# Designing a nanobody against MutM

The target is formamidopyrimidine-DNA glycosylase MutM from Alphaproteobacteria.

Target sequence: MPELPEVETVRRGLIPAMEGRRIISAQLRRKDLRFAFPDRMAERLTGTRVERLDRRAKYLLARLGSGETLLMHLGMSGRFSITADDLARQPGDFVYAPAANPAHDHVVLQLEGGATVTYNDPRRFGFMTLFETAQEASHPFLAPLGTSTEKFRTSCSKFSPTGMPS

Starting nanobody, numbered sequentially along the chain like the target: EVQLQASGGGFVQPGGSLRLSCAASGATSNTIYMGWFRQAPGKEREFVSAILLEGGTSHYYADSVKGRFTISRDNSKNTVYLQMNSLRAEDTATYYCAWRLDTGGGRLELYWGQGTQVTVSS

Backbone model:
């Protein structure tokens, strides 16, 4: 079951494969999970750069060079796996290695640099949506969260908002 | 603004070869992605191959075509090719080229050509 620490672990594990990389191809093996995938999602993802992977609460947010953001929620059973032909990046950066039933692989992304990122979700309680990044503050899933704690992602601060007073 | 014209499809026996071309008109030097996709009747469109022009030139292939297909472009940079060797019946499909320009925004930067039919007789 994905908790906040687990979602943060997933984000960090995906960064070497996804941040700064163009999506070479995207394959959707279903029309829906918990909700329908956005119209033409595969086409909207193809060829765009993943500029940054952020997290707000339990949502993963891929900031795209197209000016859109891909919001991903893992639900109860959603997980990512990474396979790569060439692991020039740091070893040991994987999200979940165990064999999953490939019948539940619902989204497959091929990334610049040779990594393949696969979203697997047996229960299909996760979901994905695309929205204009400039409209994030009013997005129905994100507006209730208020001010994002992710503001500190880019600052080199010794103080963490999650636990350590100065 | 960018118009893509794909050509070179046809009928060929298994084991044969074809070369597809995709010429762009109105293209700018902002091209960053040139790709080939294919769709067989009753199947979803699938990725075949792409050239990425950021930080040098990189070539990508679907596993089903690695070692048999080669993507390339000419020196003018306005034409991309797909050399298809050792063709098999399962390569039968309509082939589409797609280009993306680096415009920095919007979702309409992926331009598609008309399809060209490849039929491999069994």
């Amino acid at each position: 079951m994905p908790e906040l620490p687990e979602v943060e672990t997933v984000r960090r594990g995906l960064i070497p494969a996804m941040e700064g990389r163009r999506i070479i191809s995207a394959q959707l093996r279903r029309k829906d999970l918990r909700f329908a995938f956005p119209d033409r999602m595969a086409e909207r993802l193809t060829g765009t750069r993943v500029e940054r992977l952020d997290r707000r609460a339990k949502y993963l947010l891929a900031r795209l060079g197209s000016g859109e953001t891909l919001l991903m929620h893992l639900g109860m059973s959603g997980r990512f796996s990474i396979t790569a032909d060439d692991l020039a990046r740091q070893p040991g950066d994987f999200v979940y290695a165990p064999a999953a039933n490939p019948a539940h692989d619902h989204v497959v992304l091929q990334l610049e640099g040779g990594a393949t990122v696969t979203y697997n979700d047996p229960r299909r309680f996760g979901f994905m949506t695309l929205f204009e990044t400039a409209q994030e503050a009013s997005h129905p899933f994100l507006a209730p969260l208020g001010t994002s704690t992710e503001k500190f992602r880019t600052s080199c601060s010794k103080f963490s908002p999650t636990g350590m007073p100065s | 603004e960018v118009q893509l014209q794909a050509s070179g499809g046809g009928f060929v026996q298994p084991g044969g070869s074809l070369r597809l071309s995709c010429a762009a008109s109105g293209a700018t030097s902002n091209t960053i992605y040139m790709g080939w996709f294919r769709q067989a009747p009753g199947k979803e469109r699938e990725f075949v191959s792409a050239i990425l022009l950021e930080g040098g030139t990189s070539h990508y292939y679907a596993d089903s075509v690695k070692g048999r297909f080669t993507i390339s472009r000419d020196n003018s940079k306005n034409t991309v090719y797909l050399q298809m060797n050792s063709l098999r019946a399962e390569d039968t499909a309509t082939y589409y080229c797609a280009w993306r320009l680096d415009t920095g925004g919007g979702r309409l930067e992926l331009y598609w050509g008309q399809g060209t039919q490849v039929t491999v007789s069994s």

Every structure and outcome here is a computed prediction, and none comes from measurement.

## Around target Arg22 and Ile24

Problem: In the first step, is the binder's Glu54 to Asp variant predicted to bind more strongly?

Solution: No, it is predicted to bind far more weakly. Glu54, in CDR2, forms salt bridges with target Arg22 and Arg49 while lying near the like-charged Glu112. Aspartate keeps the charge on a side chain one carbon shorter, yet the variant has no dependable placement on the target. The starting design remains the parent sequence, on which the next replacement is made.

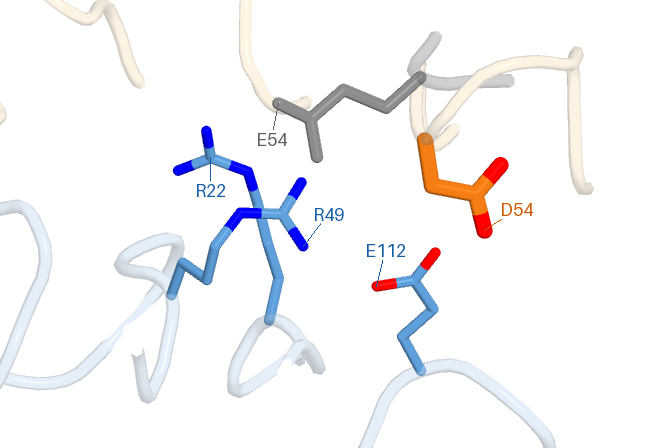
Glu54 to Asp, overlaid on the parent's pose by target Arg22, Arg49 and Glu112, with the old side chain gray, the new one orange and target residues blue. The close-ups each come from a single predicted structure, whose polar contacts are dashed; a bond that most other predictions lack is treated as absent in the text.

Problem: Is any binding penalty expected from changing binder Tyr33 to Trp?

Solution: Yes, a large one is predicted. Tyr33, in CDR1, hydrogen-bonds to the backbone of target Ile24 and rests against Ile24, Thr46 and Gly47. With tryptophan, no convincing complex emerges. Its larger ring system lacks the hydroxyl and may fit poorly, so tyrosine stays.

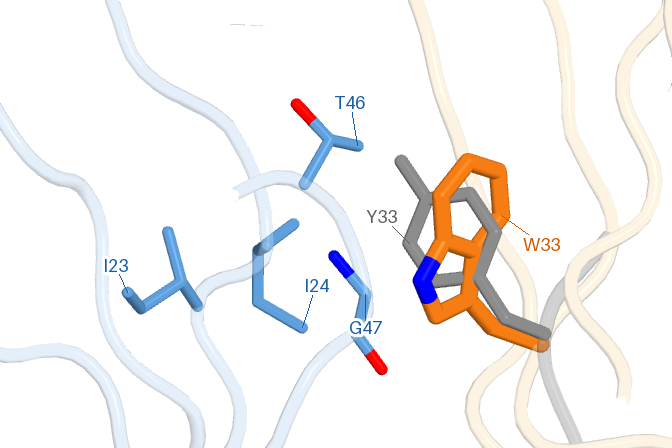
Tyr33 to Trp, overlaid on the parent's pose by target Ile24, Thr46 and Gly47.

## CDR1 and CDR3

Problem: How do the binder replacements Met34 to Gln and Leu108 to Ser together change predicted affinity?

Solution: They probably raise it, and both enter the parent sequence. Position 34, in CDR1, has no lasting target contact before or after. In CDR3, Leu108 has none either, but Ser108 makes hydrogen bonds to the backbone of target Gly65, including one from its own backbone. Binder Arg107 also gains a salt bridge with target Glu132, and binder Glu54 no longer lies close to target Glu112. A small polar residue may let CDR3 settle closer, but neither replacement is tested alone, so the credit belongs to the pair.

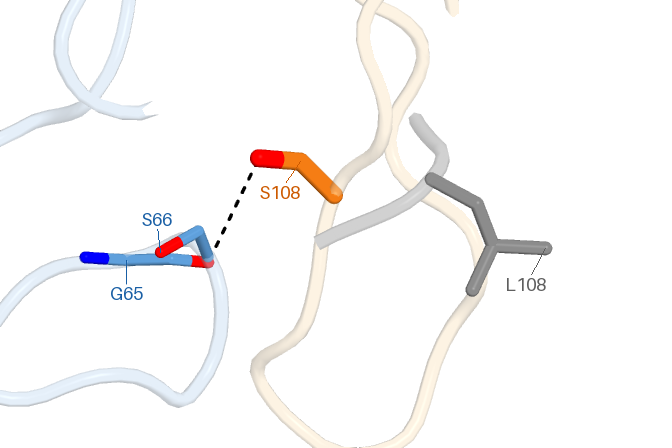
Leu108 to Ser by target Gly65 and Ser66, with the old binder overlaid on the new pose.

Problem: Would the binder's Arg100 to Gln variant be a stronger or a weaker predicted candidate?

Solution: Much weaker, it seems, so it is dropped. Arg100, in CDR3, hydrogen-bonds to the backbone of target Glu43, Arg44 and Thr46 and lies against Gly47 and Thr48. Arginine can serve several backbone carbonyls at once. Glutamine is shorter and neutral, with fewer donors, which may be why its position on the target is uncertain.

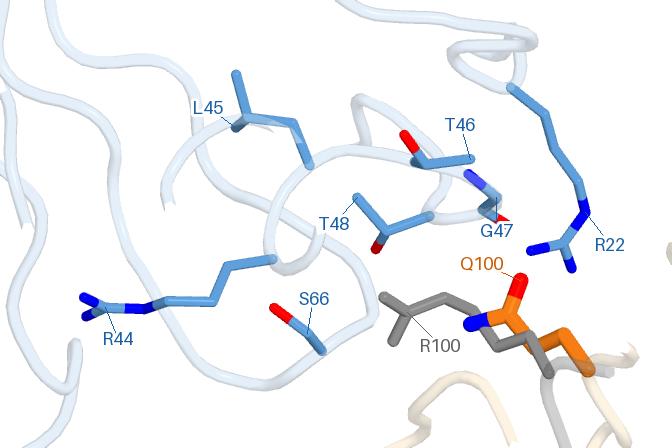
Arg100 to Gln near target Arg44, Thr46, Gly47 and Thr48.

## CDR2 and CDR3

Problem: Is the binder's Glu54 to Asp variant, made on the current parent sequence, predicted to bind less or more avidly?

Solution: Far less avidly, by prediction. Here Glu54 has a salt bridge with target Arg22 alone, whereas Asp54 presses against Arg22 and bridges to both Arg22 and Arg49. These contacts look favorable and do not explain the loss. The parent sequence keeps glutamate.

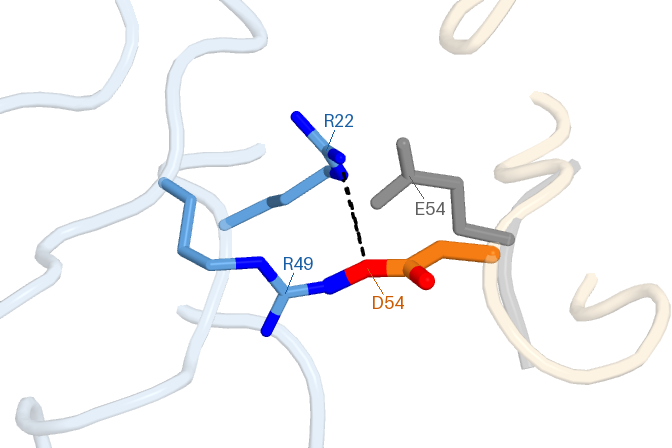
Glu54 to Asp beside target Arg22 and Arg49.

Problem: Is the binder's Glu54 to Lys variant predicted to bind more strongly?

Solution: No, it is predicted to bind much more weakly and is set aside. Lysine puts a positive charge where glutamate pairs with target Arg22, with Arg49 also nearby. No reliable complex is found, plausibly because attraction turns into repulsion.

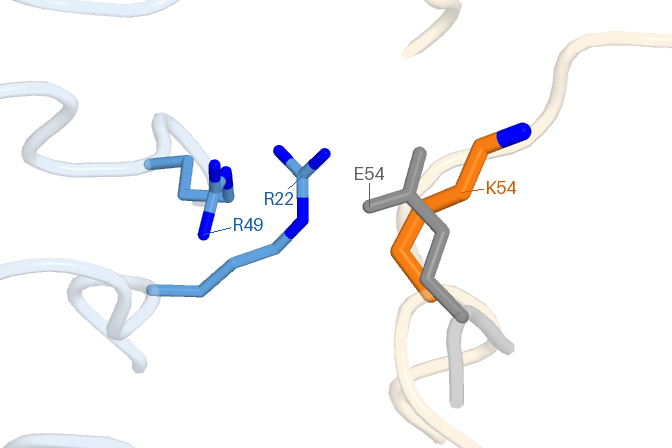
Glu54 to Lys, overlaid on the parent's pose by target Arg22 and Arg49.

Problem: Is any binding penalty expected from changing binder Arg100 to Trp?

Solution: Yes, the computed penalty is heavy, and arginine stays. Tryptophan offers a broad surface but only one side-chain donor, and the variant finds no settled position. As with glutamine, the likely problem is losing arginine's hydrogen bonds to the backbone of target Glu43, Arg44 and Thr46.

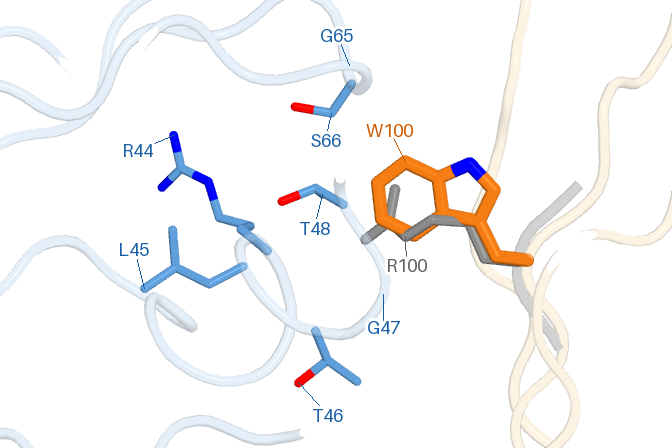
Arg100 to Trp, overlaid on the parent's pose by target Arg44, Thr46, Gly47 and Thr48.

Problem: How does changing binder Leu52 to Lys affect predicted affinity?

Solution: It probably lowers it sharply. Leu52, in CDR2, nestles against target Arg22 and Glu112. Lysine could in principle pair with Glu112, but it also brings a positive charge toward Arg22 and gives up a branched nonpolar surface. Either may explain why no trustworthy complex appears. Leucine is retained.

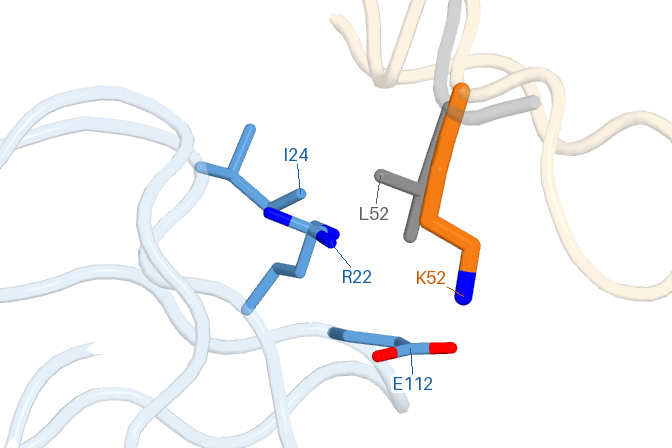
Leu52 to Lys, overlaid on the parent's pose by target Arg22, Ile24 and Glu112.

Problem: Would a binder with Leu52 to Phe and Leu110 to Ser be a stronger or a weaker predicted candidate?

Solution: Far weaker, it seems, and neither replacement is kept. Phenylalanine adds bulk where Leu52 meets target Arg22 and Glu112, while serine removes most of the CDR3 side chain that touches target Glu43. The variant cannot be placed with confidence. Crowding, lost packing or both could be responsible.

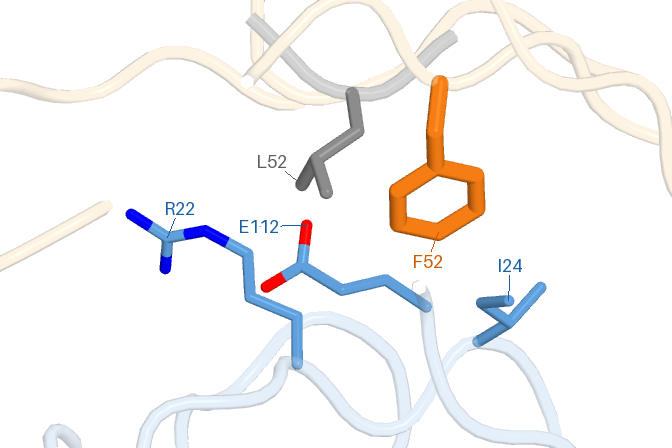
Leu52 to Phe near target Arg22, Ile24 and Glu112.

Problem: Is a binder with Glu54 to Arg and Ser108 to Leu predicted to bind less or more avidly than the parent sequence?

Solution: Much less avidly in the model, so both are discarded. Arginine reverses the charge facing target Arg22, and leucine returns to the position that hydrogen-bonds with target Gly65. No credible arrangement results. Repulsion would agree with the lysine result at position 54, but this step cannot separate the two effects.

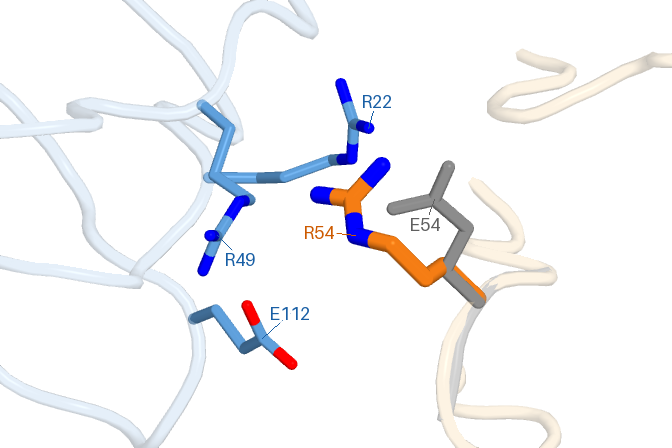
Glu54 to Arg, overlaid on the parent's pose by target Arg22, Arg49 and Glu112.

## The target's Gly65 loop and the binder's CDR1

Problem: Is the binder's Ser108 to Gln variant predicted to bind more strongly?

Solution: No, it is predicted to bind more weakly. Gln108 gains a hydrogen bond to target Arg22 and still touches Gly65, but loses serine's hydrogen bonds to the Gly65 backbone. The longer side chain may keep the two backbones apart, which suggests that polarity alone is not enough. Serine stays.

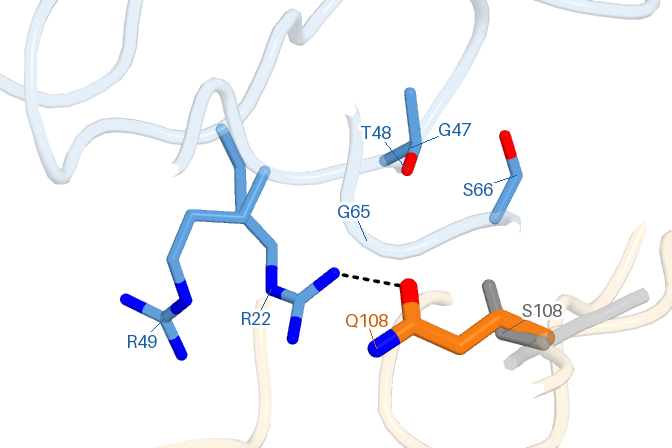
Ser108 to Gln near target Arg22, Gly65 and Ser66.

Problem: Is any binding penalty expected from changing binder Ile32 to Asp?

Solution: None; a bonus is predicted, and Asp32 joins the parent sequence. Ile32, in CDR1, simply leans against target Arg22. Aspartate keeps that contact and adds a salt bridge, the likely source of the gain. Binder Ser108 also acquires a hydrogen bond between its backbone and that of target Ser66.

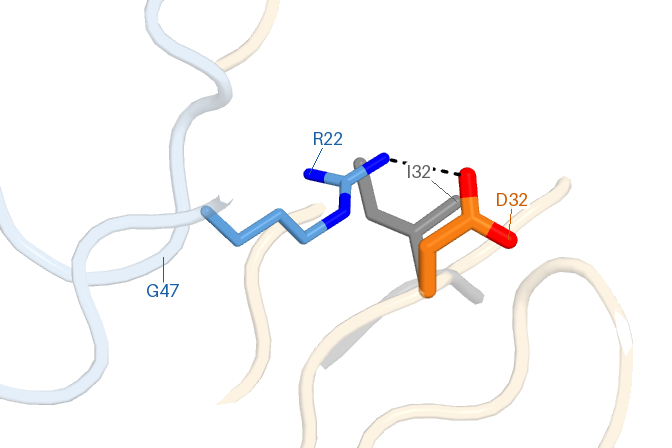
Ile32 to Asp beside target Arg22 and Gly47.

Problem: How does changing binder Tyr33 to Ser affect predicted affinity?

Solution: It probably lowers it greatly, so tyrosine remains. Serine has a hydroxyl, but presumably cannot reach the backbone of target Ile24, and it has no ring to cover Ile24, Thr46 and Gly47. The model finds no firm placement for this variant.

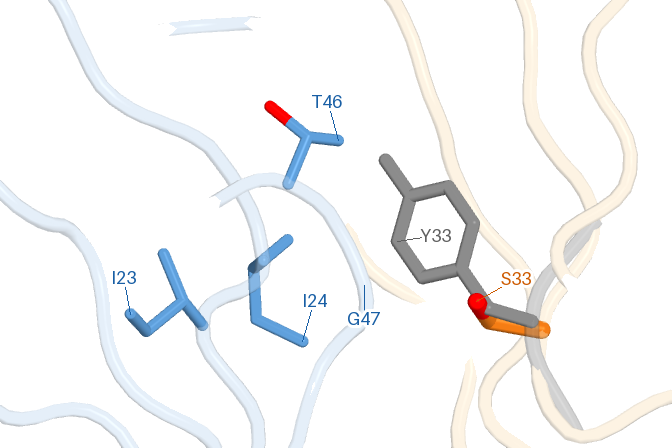
Tyr33 to Ser, overlaid on the parent's pose by target Ile24, Thr46 and Gly47.

Problem: Would the binder's Tyr33 to Phe variant be a stronger or a weaker predicted candidate?

Solution: Much weaker, it seems, and it is not adopted. Phenylalanine preserves the ring contacts with target Ile24, Thr46 and Gly47 but loses the hydrogen bond to the Ile24 backbone. Because only the hydroxyl is removed, this step strongly suggests that the bond matters.

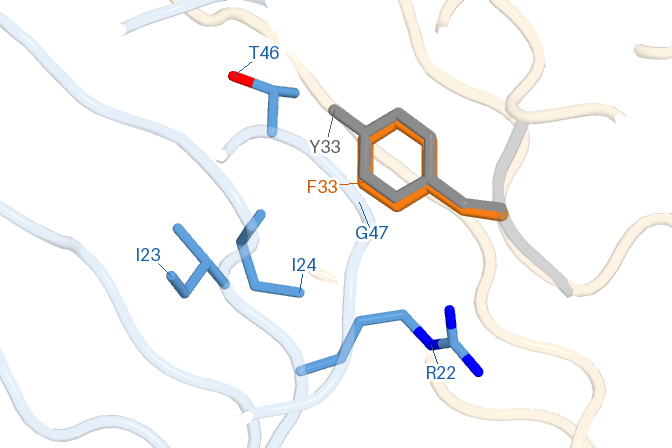
Tyr33 to Phe against target Ile24, Thr46 and Gly47.

Problem: Is a binder with Tyr33 to Ser and Ser108 to Tyr predicted to bind less or more avidly than the parent sequence?

Solution: Far less avidly, by prediction, and neither change carries forward. The pair removes the ring at target Ile24 and adds one where the binder's backbone bonds to target Ser66. No reliable complex forms in the model. Ser33 alone already brings a large predicted loss, so little can be learned about Tyr108.

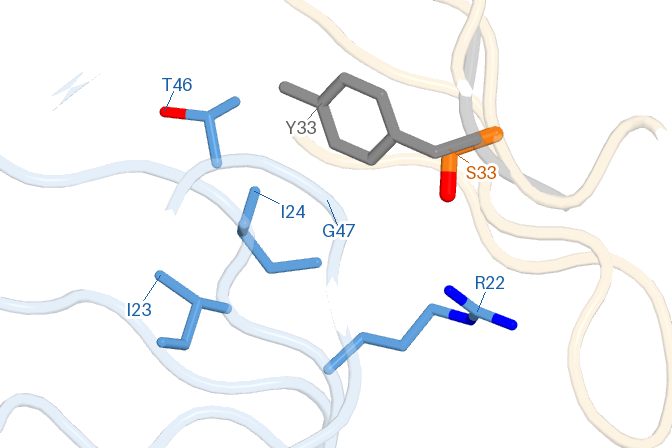
Tyr33 to Ser, overlaid on the parent's pose by target Arg22, Ile24, Thr46 and Gly47.

Problem: Is the binder's Gly106 to Ala variant predicted to bind more strongly?

Solution: No, it is predicted to bind more weakly, and glycine stays. Either residue at this CDR3 position only grazes target Gly65, Ser66 and Gly67, so the contacts offer no explanation. Glycine may permit a loop shape that alanine disfavors.

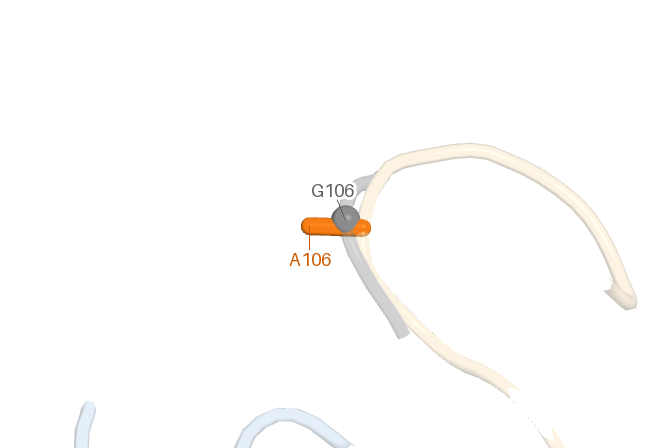
Gly106 to Ala, with no target residue near enough to be drawn.

## The target strand bearing Arg22 and Ile24

Problem: Is any binding penalty expected from changing binder Glu54 to Asp in the parent sequence that carries Asp32?

Solution: None; the model gives a bonus, and Asp54 enters the parent sequence. Glutamate bridges only to target Arg22. Aspartate lies against Arg22 and bridges to both Arg22 and Arg49, although it sits near the like-charged Glu112.

The same salt bridges accompany a large predicted loss in the earlier variant with Ile32, so they do not explain the reversal. Those two variants differ only at binder position 32, suggesting that the value of Asp54 depends on Asp32, which shares target Arg22 with it.

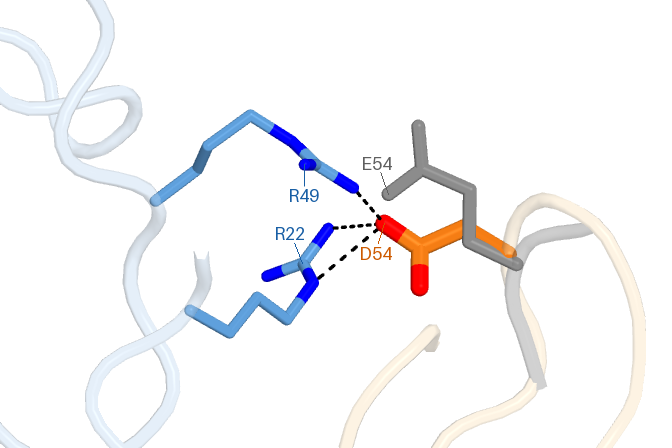
Glu54 to Asp next to target Arg22 and Arg49.

Problem: How does changing binder Tyr33 to Phe affect predicted affinity in this parent sequence?

Solution: It probably lowers it steeply, so tyrosine is kept. Phenylalanine touches target Ile24, Thr46 and Gly47, and now Arg22 too, but again cannot hydrogen-bond to the Ile24 backbone. Binder Asp32 also loses its close packing with Arg22. The ring alone appears insufficient in either background.

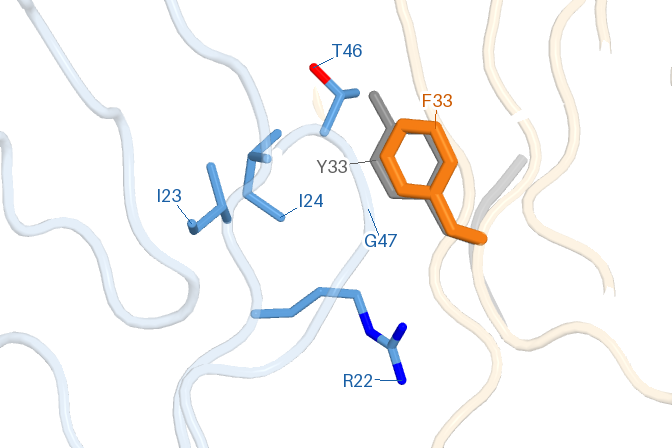
Tyr33 to Phe among target Arg22, Ile24, Thr46 and Gly47.

## What this target wants

The best design overall carries Ile32 to Asp, Met34 to Gln, Glu54 to Asp and Leu108 to Ser. It is predicted to bind far better than the starting nanobody, through a confidently modelled interface.

Final sequence: EVQLQASGGGFVQPGGSLRLSCAASGATSNTDYQGWFRQAPGKEREFVSAILLDGGTSHYYADSVKGRFTISRDNSKNTVYLQMNSLRAEDTATYYCAWRLDTGGGRSELYWGQGTQVTVSS

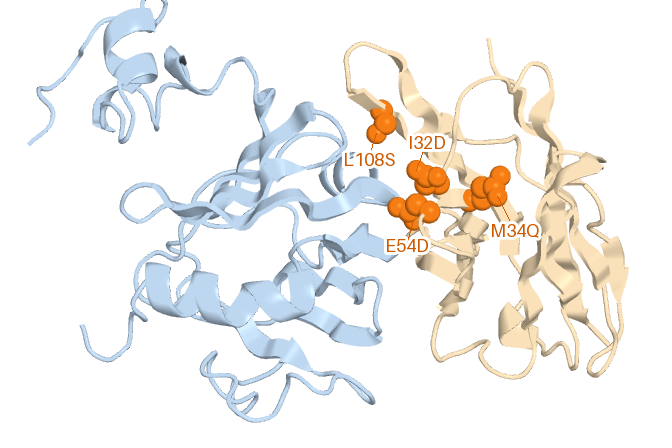
The whole final complex, with the target pale blue, the binder pale orange and side chains that differ from the start as orange spheres.

The predictions favor acidic side chains facing target Arg22 and Arg49: aspartate at binder position 32 and, once that is present, at 54. They also favor hydrogen bonds to the target's backbone. Binder Tyr33 needs both its ring and its hydroxyl at target Ile24, and binder Arg100 supplies multiple donors to target Glu43, Arg44 and Thr46. Near target Gly65 and Ser66, the preferred binder residues are small, serine at 108 and glycine at 106.

Binder Leu52 provides compact nonpolar contact with target Arg22, Ile24 and Glu112. Binder Phe47, Tyr60, Leu110 and Trp112 add further packing, and binder Arg107 pairs with target Glu132, though none of these five is tested alone.

The predictions argue against positive charge at binder positions 52 and 54, longer side chains at 106 and 108, and giving up Tyr33 or Arg100, even for a similar residue.